Student: How can a small protein grip a surface where greasy side chains lie among charged ones? That is the problem at this site on 2'-deoxynucleoside 5'-phosphate N-hydrolase 1.

The target sequence is MEAAGTRGEQGQRSAQGRALYFCSSIRGGREDQALYARIVSQLRRFGVVLTEHVAAAGLSAHGEGPPRSDRFIHDRDMVWLQQADVVVAEVTQPSLGVGYELGRAVALNKPVLCLFRPQSGRVLSAMIRGAEDGSRFQVWDYDEGQLEALLNQYFEAGDSEQGSAARDQGPV

The starting binder, 63 residues long, is PFFDFDGLSDEEFEALMEEVMEMFESGEISEEELVELQQFMTASQLQIFFRVWKRRRRERAAQ

Co-folded model of the target and the binder:
């Protein structure tokens, strides 16, 4: 009998993954869109990303597909947010939409990771930075070169059974 | 696979989502395809979809 190697668990990761809600500004330039696509790509290692449309260059005004009312978009995104296991936000570019989504996420008691780039020259809103508690609402400053390592650190620490068990408040 | 869910009753849609989730769990549908399908769902259909997904996730975790 051969001991099972480390190969046996890779086939179930995506089927067992979390639902992830990613939000970012729609007003960023092409460089921001490439960054958001890269974030979504990295997040897929840890779960199913529900809100990938910005990273996939889903253009609301000129995109192909059926027209969507503001009501439809809002209601769909709120269902995604309600169902998410983790909310991740890139908060460098100011956005009313991201601020709204983060407020709703806090009210729903979701774990939140905010990603901010100090090299942008921007100052993050006190409403976001001041919400940091080191636990359920985290604000991490990063450079683009640190992205993969940062996400590994966040999700692998959260994926340890010790950390995850602390978040289970009620009976299942 | 067609992305027109508009003519389905809630019961028909739920049954279809059971099949979709089986295909996702077997690897026949990728994560990208699963997310793409959601863009064609109403909010109420999406709630049904997540009810199915989370129930099946709980059942797998219990095994």
């Amino acid at each position: 009998m051969e001991a099972a190697g480390t190969r046996g668990e890779q086939g179930q990761r995506s089927a067992q993954g979390r639902a992830l809600y990613f939000c970012s500004s729609i007003r960023g330039g092409r460089e921001d869109q490439a960054l958001y696509a890269r974030i979504v790509s990295q997040l897929r290692r840890f779960g199913v990303v529900l809100t990938e449309h910005v990273a996939a260059a889903g253009l609301s005004a000129h995109g192909e597909g059926p027209p969507r009312s503001d009501r439809f978009i809002h209601d769909r995104d709120m269902v995604w947010l309600q169902q998410a296991d983790v909310v991740v936000a890139e908060v460098t570019q100011p956005s009313l939409g991201v601020g709204y989504e983060l407020g709703r996420a806090v009210a729903l008691n979701k774990p939140v990771l905010c990603l901010f780039r100090p090299q942008s020259g921007r100052v993050l809103s006190a409403m976001i930075r001041g919400a940091e508690d080191g636990s359920r609402f985290q604000v991490w400053d990063y450079d683009e070169g640190q992205l993969e390592a940062l996400l590994n650190q966040y999700f692998e620490a959260g994926d340890s059974e010790q950390g995850s068990a602390a978040r289970d408040q009620g009976p299942v | 696979p067609f992305f027109d869910f508009d003519g389905l009753s809630d019961e028909e849609f739920e049954a279809l989502m059971e099949e979709v989730m089986e295909m996702f769990e077997s690897g026949e549908i990728s994560e990208e395809e699963l997310v793409e399908l959601q863009q064609f769902m109403t909010a109420s259909q999406l709630q049904i979809f997540f009810r199915v997904w989370k129930r099946r996730r709980r059942e797998r975790a219990a095994q």

Tutor: It needs to cover hydrophobic groups while leaving polar ones with water or a partner. Every structure and binding outcome we discuss is computed rather than measured. Each mutant is built from, and compared with, the best design so far, called the reference.

Student: The binder's F24, in helix 1, only grazes the target's V48. True or false: F24W would boost affinity.

Tutor: True, predicted affinity rises sharply, and this becomes the reference. W24 rests against the target's S14, A15 and V48, and the binder resettles, its E31 gaining a salt bridge to target R44 and a hydrogen bond to the V49 backbone. The larger ring probably covers surface that phenylalanine cannot reach.

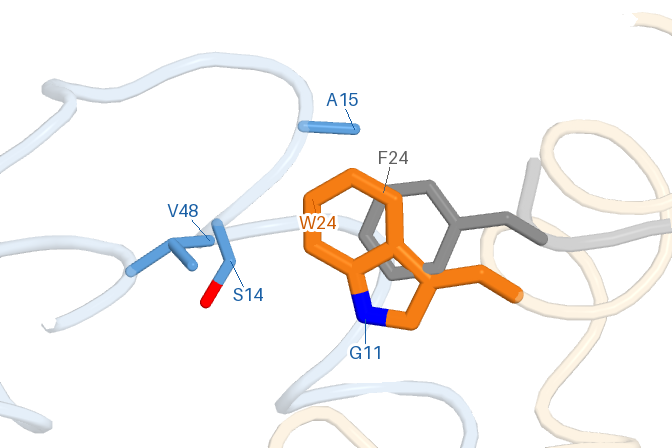
F24W is shown with the old side chain gray, the new one orange, and target residues G11, S14, A15 and V48 blue. Dashes in these pictures mark polar contacts in a single prediction; the text counts only contacts that most of the models share.

Student: In binder helix 3, F50 lies against the target's L50, W80 and Q83. Would you expect F50N to help engagement?

Tutor: No, it is predicted to hinder engagement severely. No reliable binding arrangement emerges. A small polar amide presumably cannot replace an aromatic ring on this largely hydrophobic patch.

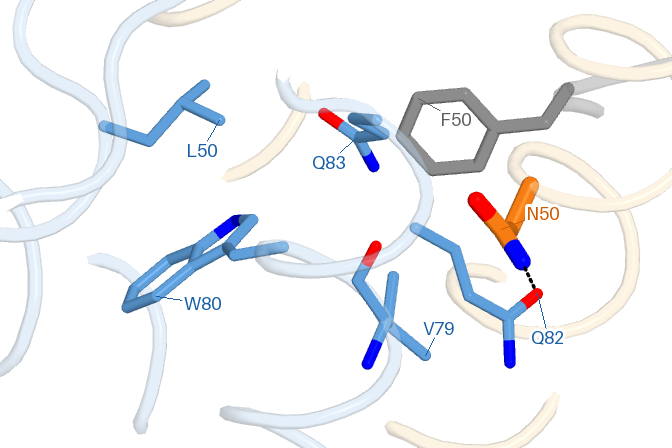
F50N is shown with target residues L50, V79, W80 and Q83.

Student: Rate F50D, which replaces that same ring with an acid.

Tutor: Very harmful to binding, most likely. Again the binder cannot be placed with confidence. Aspartate also leaves the ring's space unfilled, and burying its charge would be costly.

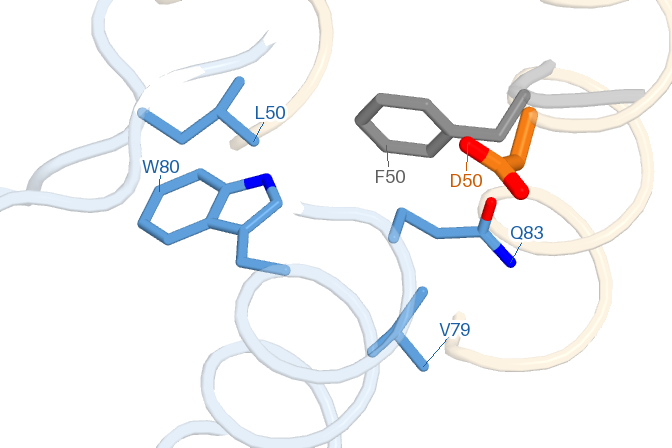
F50D is laid onto the reference pose beside target L50, V79, W80 and Q83.

Student: Binder Q39, in helix 2, hydrogen-bonds to target R68, while A43, in helix 3, touches target D75. What's the verdict on Q39A with A43I?

Tutor: Favourable: predicted binding improves, and both enter the reference. A39 meets target L59 and bonds to R68 through its own backbone, while I43 spans target F72, D75 and R76. In the adjusted pose, binder F50 also reaches V79, though W24 leaves S14 and A15. Isoleucine's extra nonpolar surface may help, but neither mutation is tested alone.

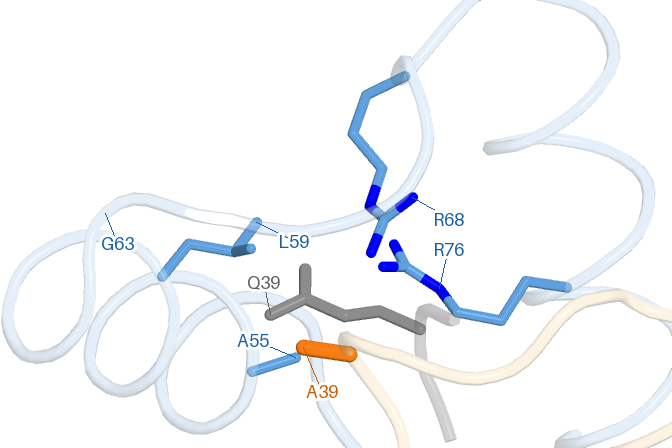
Q39A is shown with target residues including L59, R68 and R76.

Student: Binder E31, in helix 2, contacts target R44 and V48. Binder R57, in helix 3, hydrogen-bonds to the target's G17 backbone and forms a salt bridge with D85. True or false: E31F with R57S would raise affinity.

Tutor: False; predicted affinity drops steeply. F31 keeps only V48, S57 just skims A15 and G17, and binder W24 slips off V48. Losing arginine's polar bonds is a plausible cause, though either mutation could contribute.

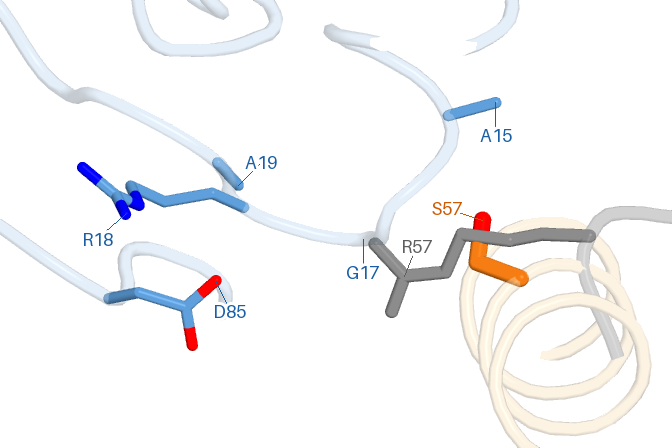
R57S is shown with target residues including A15, G17 and D85.

Student: The reference's W24 now sits against target Q16 and V48. Would you expect W24E to help?

Tutor: No, it should hinder engagement, according to the prediction. The binder moves and E24 finds no lasting partner. Glutamate probably prefers water to the surface that the broad ring covers.

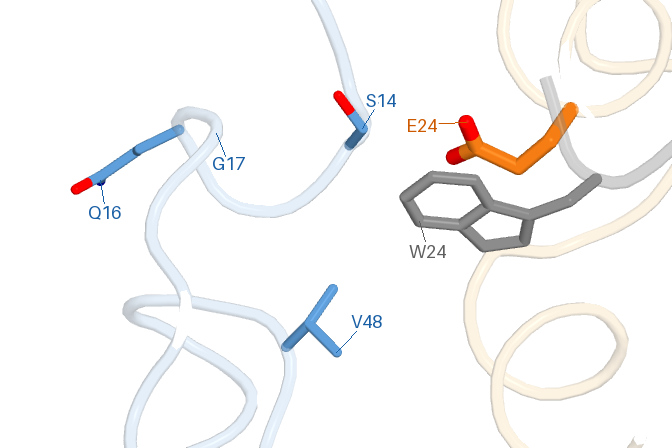
W24E is shown with target S14, Q16, G17 and V48.

Student: In binder helix 3, L46 touches target R76 and V79, and F50 touches L50, V79, W80 and Q83. Rate L46G with F50Y.

Tutor: Most likely very harmful, with no trustworthy complex predicted. Glycine removes packing and tends to loosen helices, while tyrosine may bury an unpaired hydroxyl. The two effects cannot be separated here.

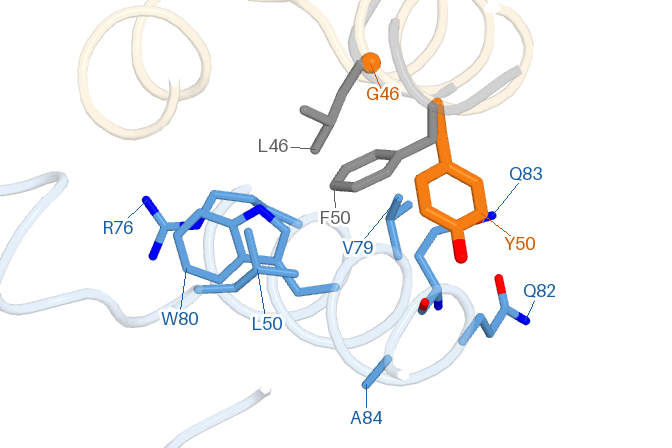
F50Y and L46G are laid onto the reference pose near target L50, R76, V79, W80 and Q83.

Student: Binder F40, in helix 2, leans on target L59. What's the verdict on F40Y?

Tutor: Neutral. Predicted binding is about the same, so the reference keeps F40. Y40 trades L59 for a faint contact with target H62, suggesting some latitude in where this ring lies.

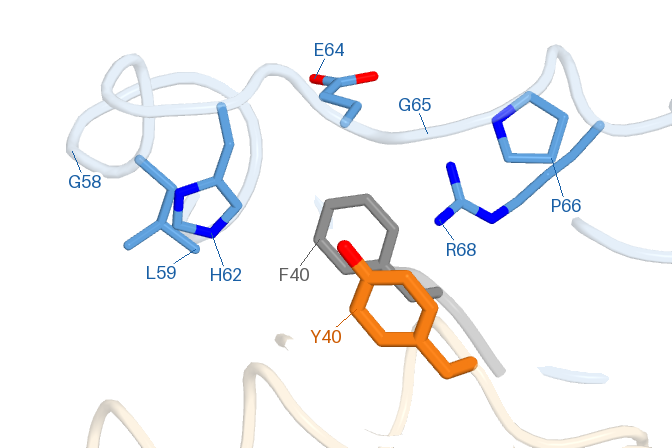
F40Y is shown with target residues including L59, H62 and P66.

Student: Binder W24 covers target Q16 and V48, whereas R60, in helix 3, has no persistent partner. True or false: W24T with R60S would boost affinity.

Tutor: False; computed affinity falls a long way. Neither new residue holds a target contact. Losing the large ring fits the W24E result, although R60S may add a cost of its own.

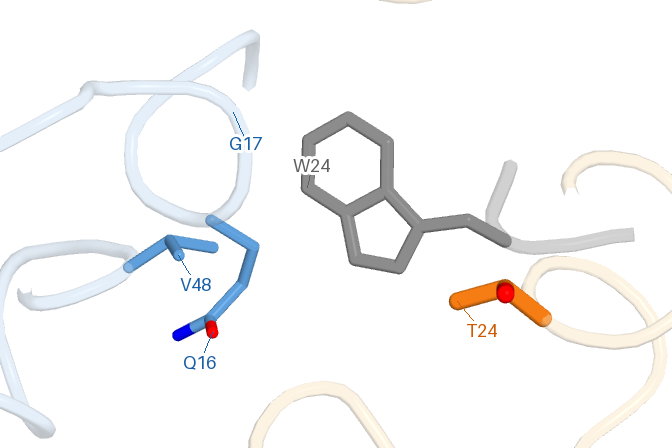
W24T is shown with target Q16, G17 and V48.

Student: Would you expect W24N with R57Y to help? These replace the binder's ring on target Q16 and V48, and its arginine bonded to G17 and D85.

Tutor: No, engagement is expected to suffer greatly. N24 merely brushes Q16, and Y57 lies on G17 without the hydrogen bond or salt bridge. Both losses may matter.

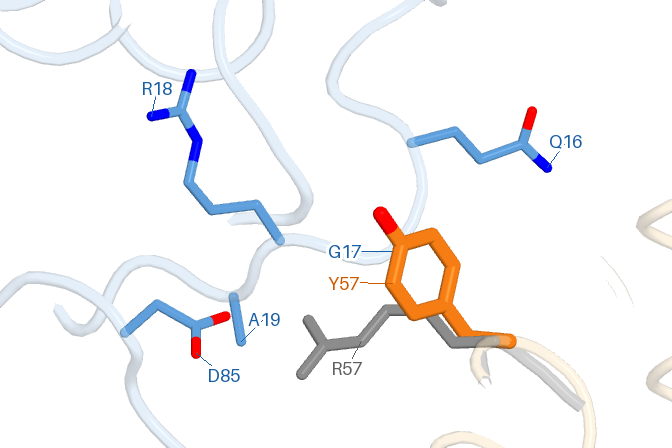
R57Y is shown with target residues including G17, R18 and D85.

Student: Binder F40 contacts target L59, and M41, in the following loop, lightly touches target F72. Rate F40T with M41T.

Tutor: Strongly harmful, the predictions say. T40 loses steady contact, while T41 still only grazes F72. As the binder moves, its F50 leaves target V79 and its K54 loses a hydrogen bond to the Q83 backbone. One or both of the larger side chains may help position helix 3.

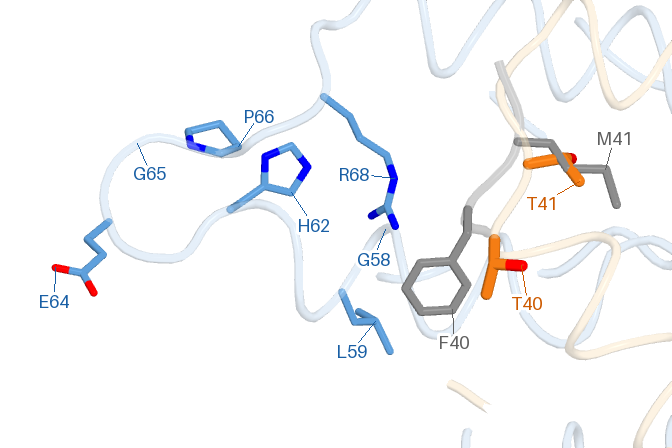
F40T and M41T are shown with target residues including L59, H62 and R68.

Student: Binder A39 touches target L59 and makes a backbone hydrogen bond to R68. What's the verdict on A39N?

Tutor: Favourable: modelled binding improves, making this the reference. The binder shifts, and N39 exchanges those contacts for a hydrogen bond to target R76. Its short amide seems well placed to accept a bond from that arginine.

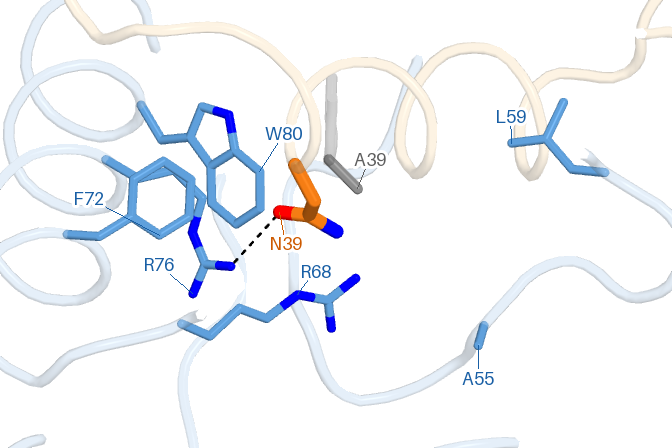
A39N is shown with target residues including L59, R68 and R76.

Student: Binder V35, in helix 2, nestles against target W80. True or false: V35F would increase affinity.

Tutor: False; predicted affinity goes down. F35 reaches target V48, L50 and H53, but the displaced binder loses its contacts from W24 to V48, E32 to R44 and N39 to R76. The ring is probably too bulky for the existing fit.

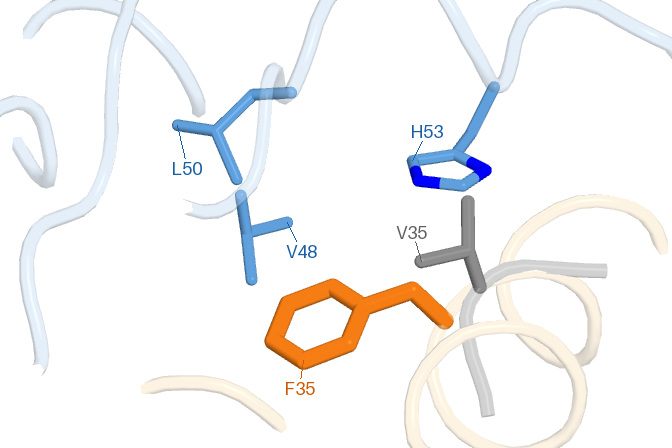
V35F is shown near target V48, L50 and H53, with the old binder laid onto the new pose.

Student: Binder W53, in helix 3, covers target G17, A19 and V48, beside R57 with its bonds to G17 and D85. Would you expect W53Y with R57V to help?

Tutor: No, modelled engagement is much poorer. Y53 keeps V48 and hydrogen-bonds to the target's R18 backbone, while V57 simply touches G17. The new bond apparently cannot repay the reduced coverage and lost arginine bonds, though each mutation's share is unknown.

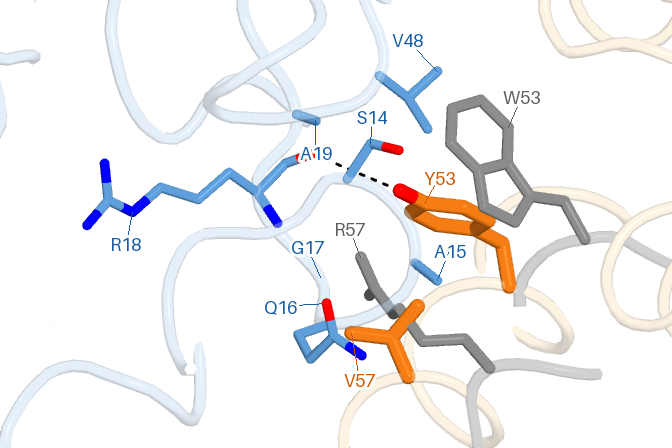
W53Y and R57V are shown with target residues including G17, R18, A19 and V48.

Student: Binder E25, in helix 1, makes no regular contact with the target. Rate E25Q.

Tutor: Neutral for predicted binding, and the reference stays. Q25 has no partner either, so this charge probably matters little to the interface.

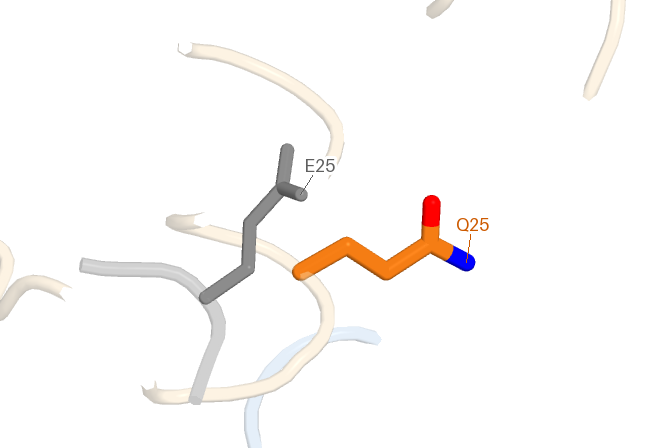
E25Q is shown with no target residue near enough to draw.

Student: Binder Q38, in helix 2, hydrogen-bonds to target W80, and R57 holds target G17 and D85. What's the verdict on Q38V with R57Y?

Tutor: Unfavourable, with far weaker predicted binding. V38 still touches W80 and Y57 touches G17, but their polar bonds are gone. New contacts from binder W24 and W53 to target Q16 do not appear to compensate.

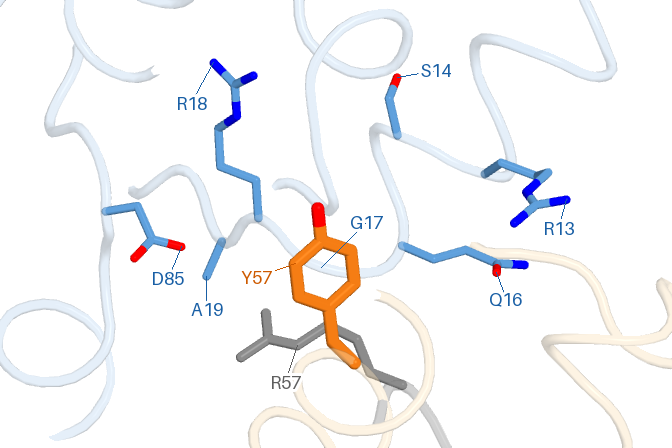
R57Y is shown with target residues including Q16, G17 and D85.

Student: Binder Q47, in helix 3, just reaches target V79. True or false: Q47H would boost affinity.

Tutor: False; computed affinity stays roughly level, so Q47 remains. H47 sits more fully against V79, but that contact seems to add little.

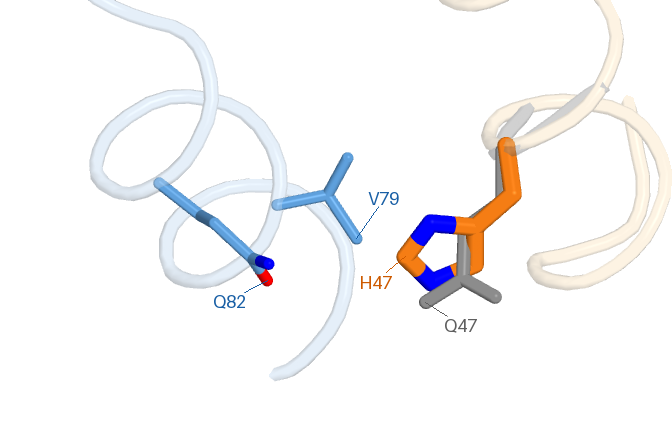
Q47H is shown with target V79 and Q82.

Student: Which design comes out best overall?

Tutor: The one carrying F24W, A43I and Q39N, the last reached by way of alanine. It is predicted to bind far better than the start, with a confidently modelled interface.

Its sequence is PFFDFDGLSDEEFEALMEEVMEMWESGEISEEELVELQNFMTISQLQIFFRVWKRRRRERAAQ

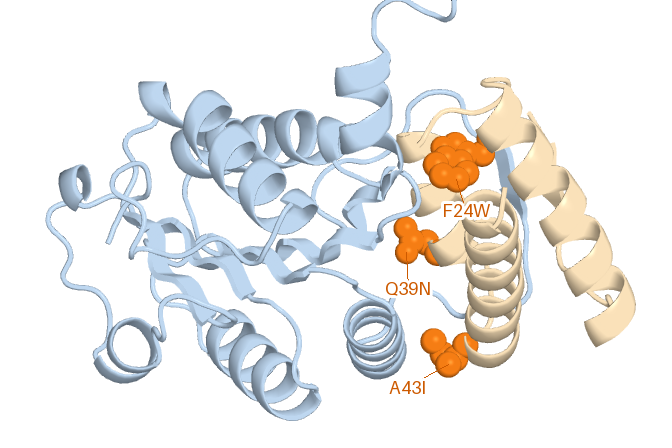
The final complex is shown with the target pale blue, the binder pale orange, and side chains that differ from the start as orange spheres.

Student: So what does this target want from a binder?

Tutor: The predictions favour a hydrophobic centre, with binder F50 on target L50, V79, W80 and Q83, and the aliphatic I43 and L46 along the target helix bearing R76. Broad rings at binder W24 and W53 cover target V48, while a compact V35 suits target W80.

Around these, they favour matched polar groups: binder N39 with target R76, Q38 with W80, E32 with R44, and R57 with D85 and the G17 backbone. Single mutations support the choices at binder positions 24, 35, 39 and 50. Every mutant lacking R57 fares much worse, but each also carries another mutation.

Binder positions 25 and 47 tolerate the polar swaps tried, and position 40 accepts tyrosine. The predictions argue against small polar or acidic residues at 24 or 50, a bulky ring at 35, threonines at both 40 and 41, and giving up the bonds of R57 for simple contact.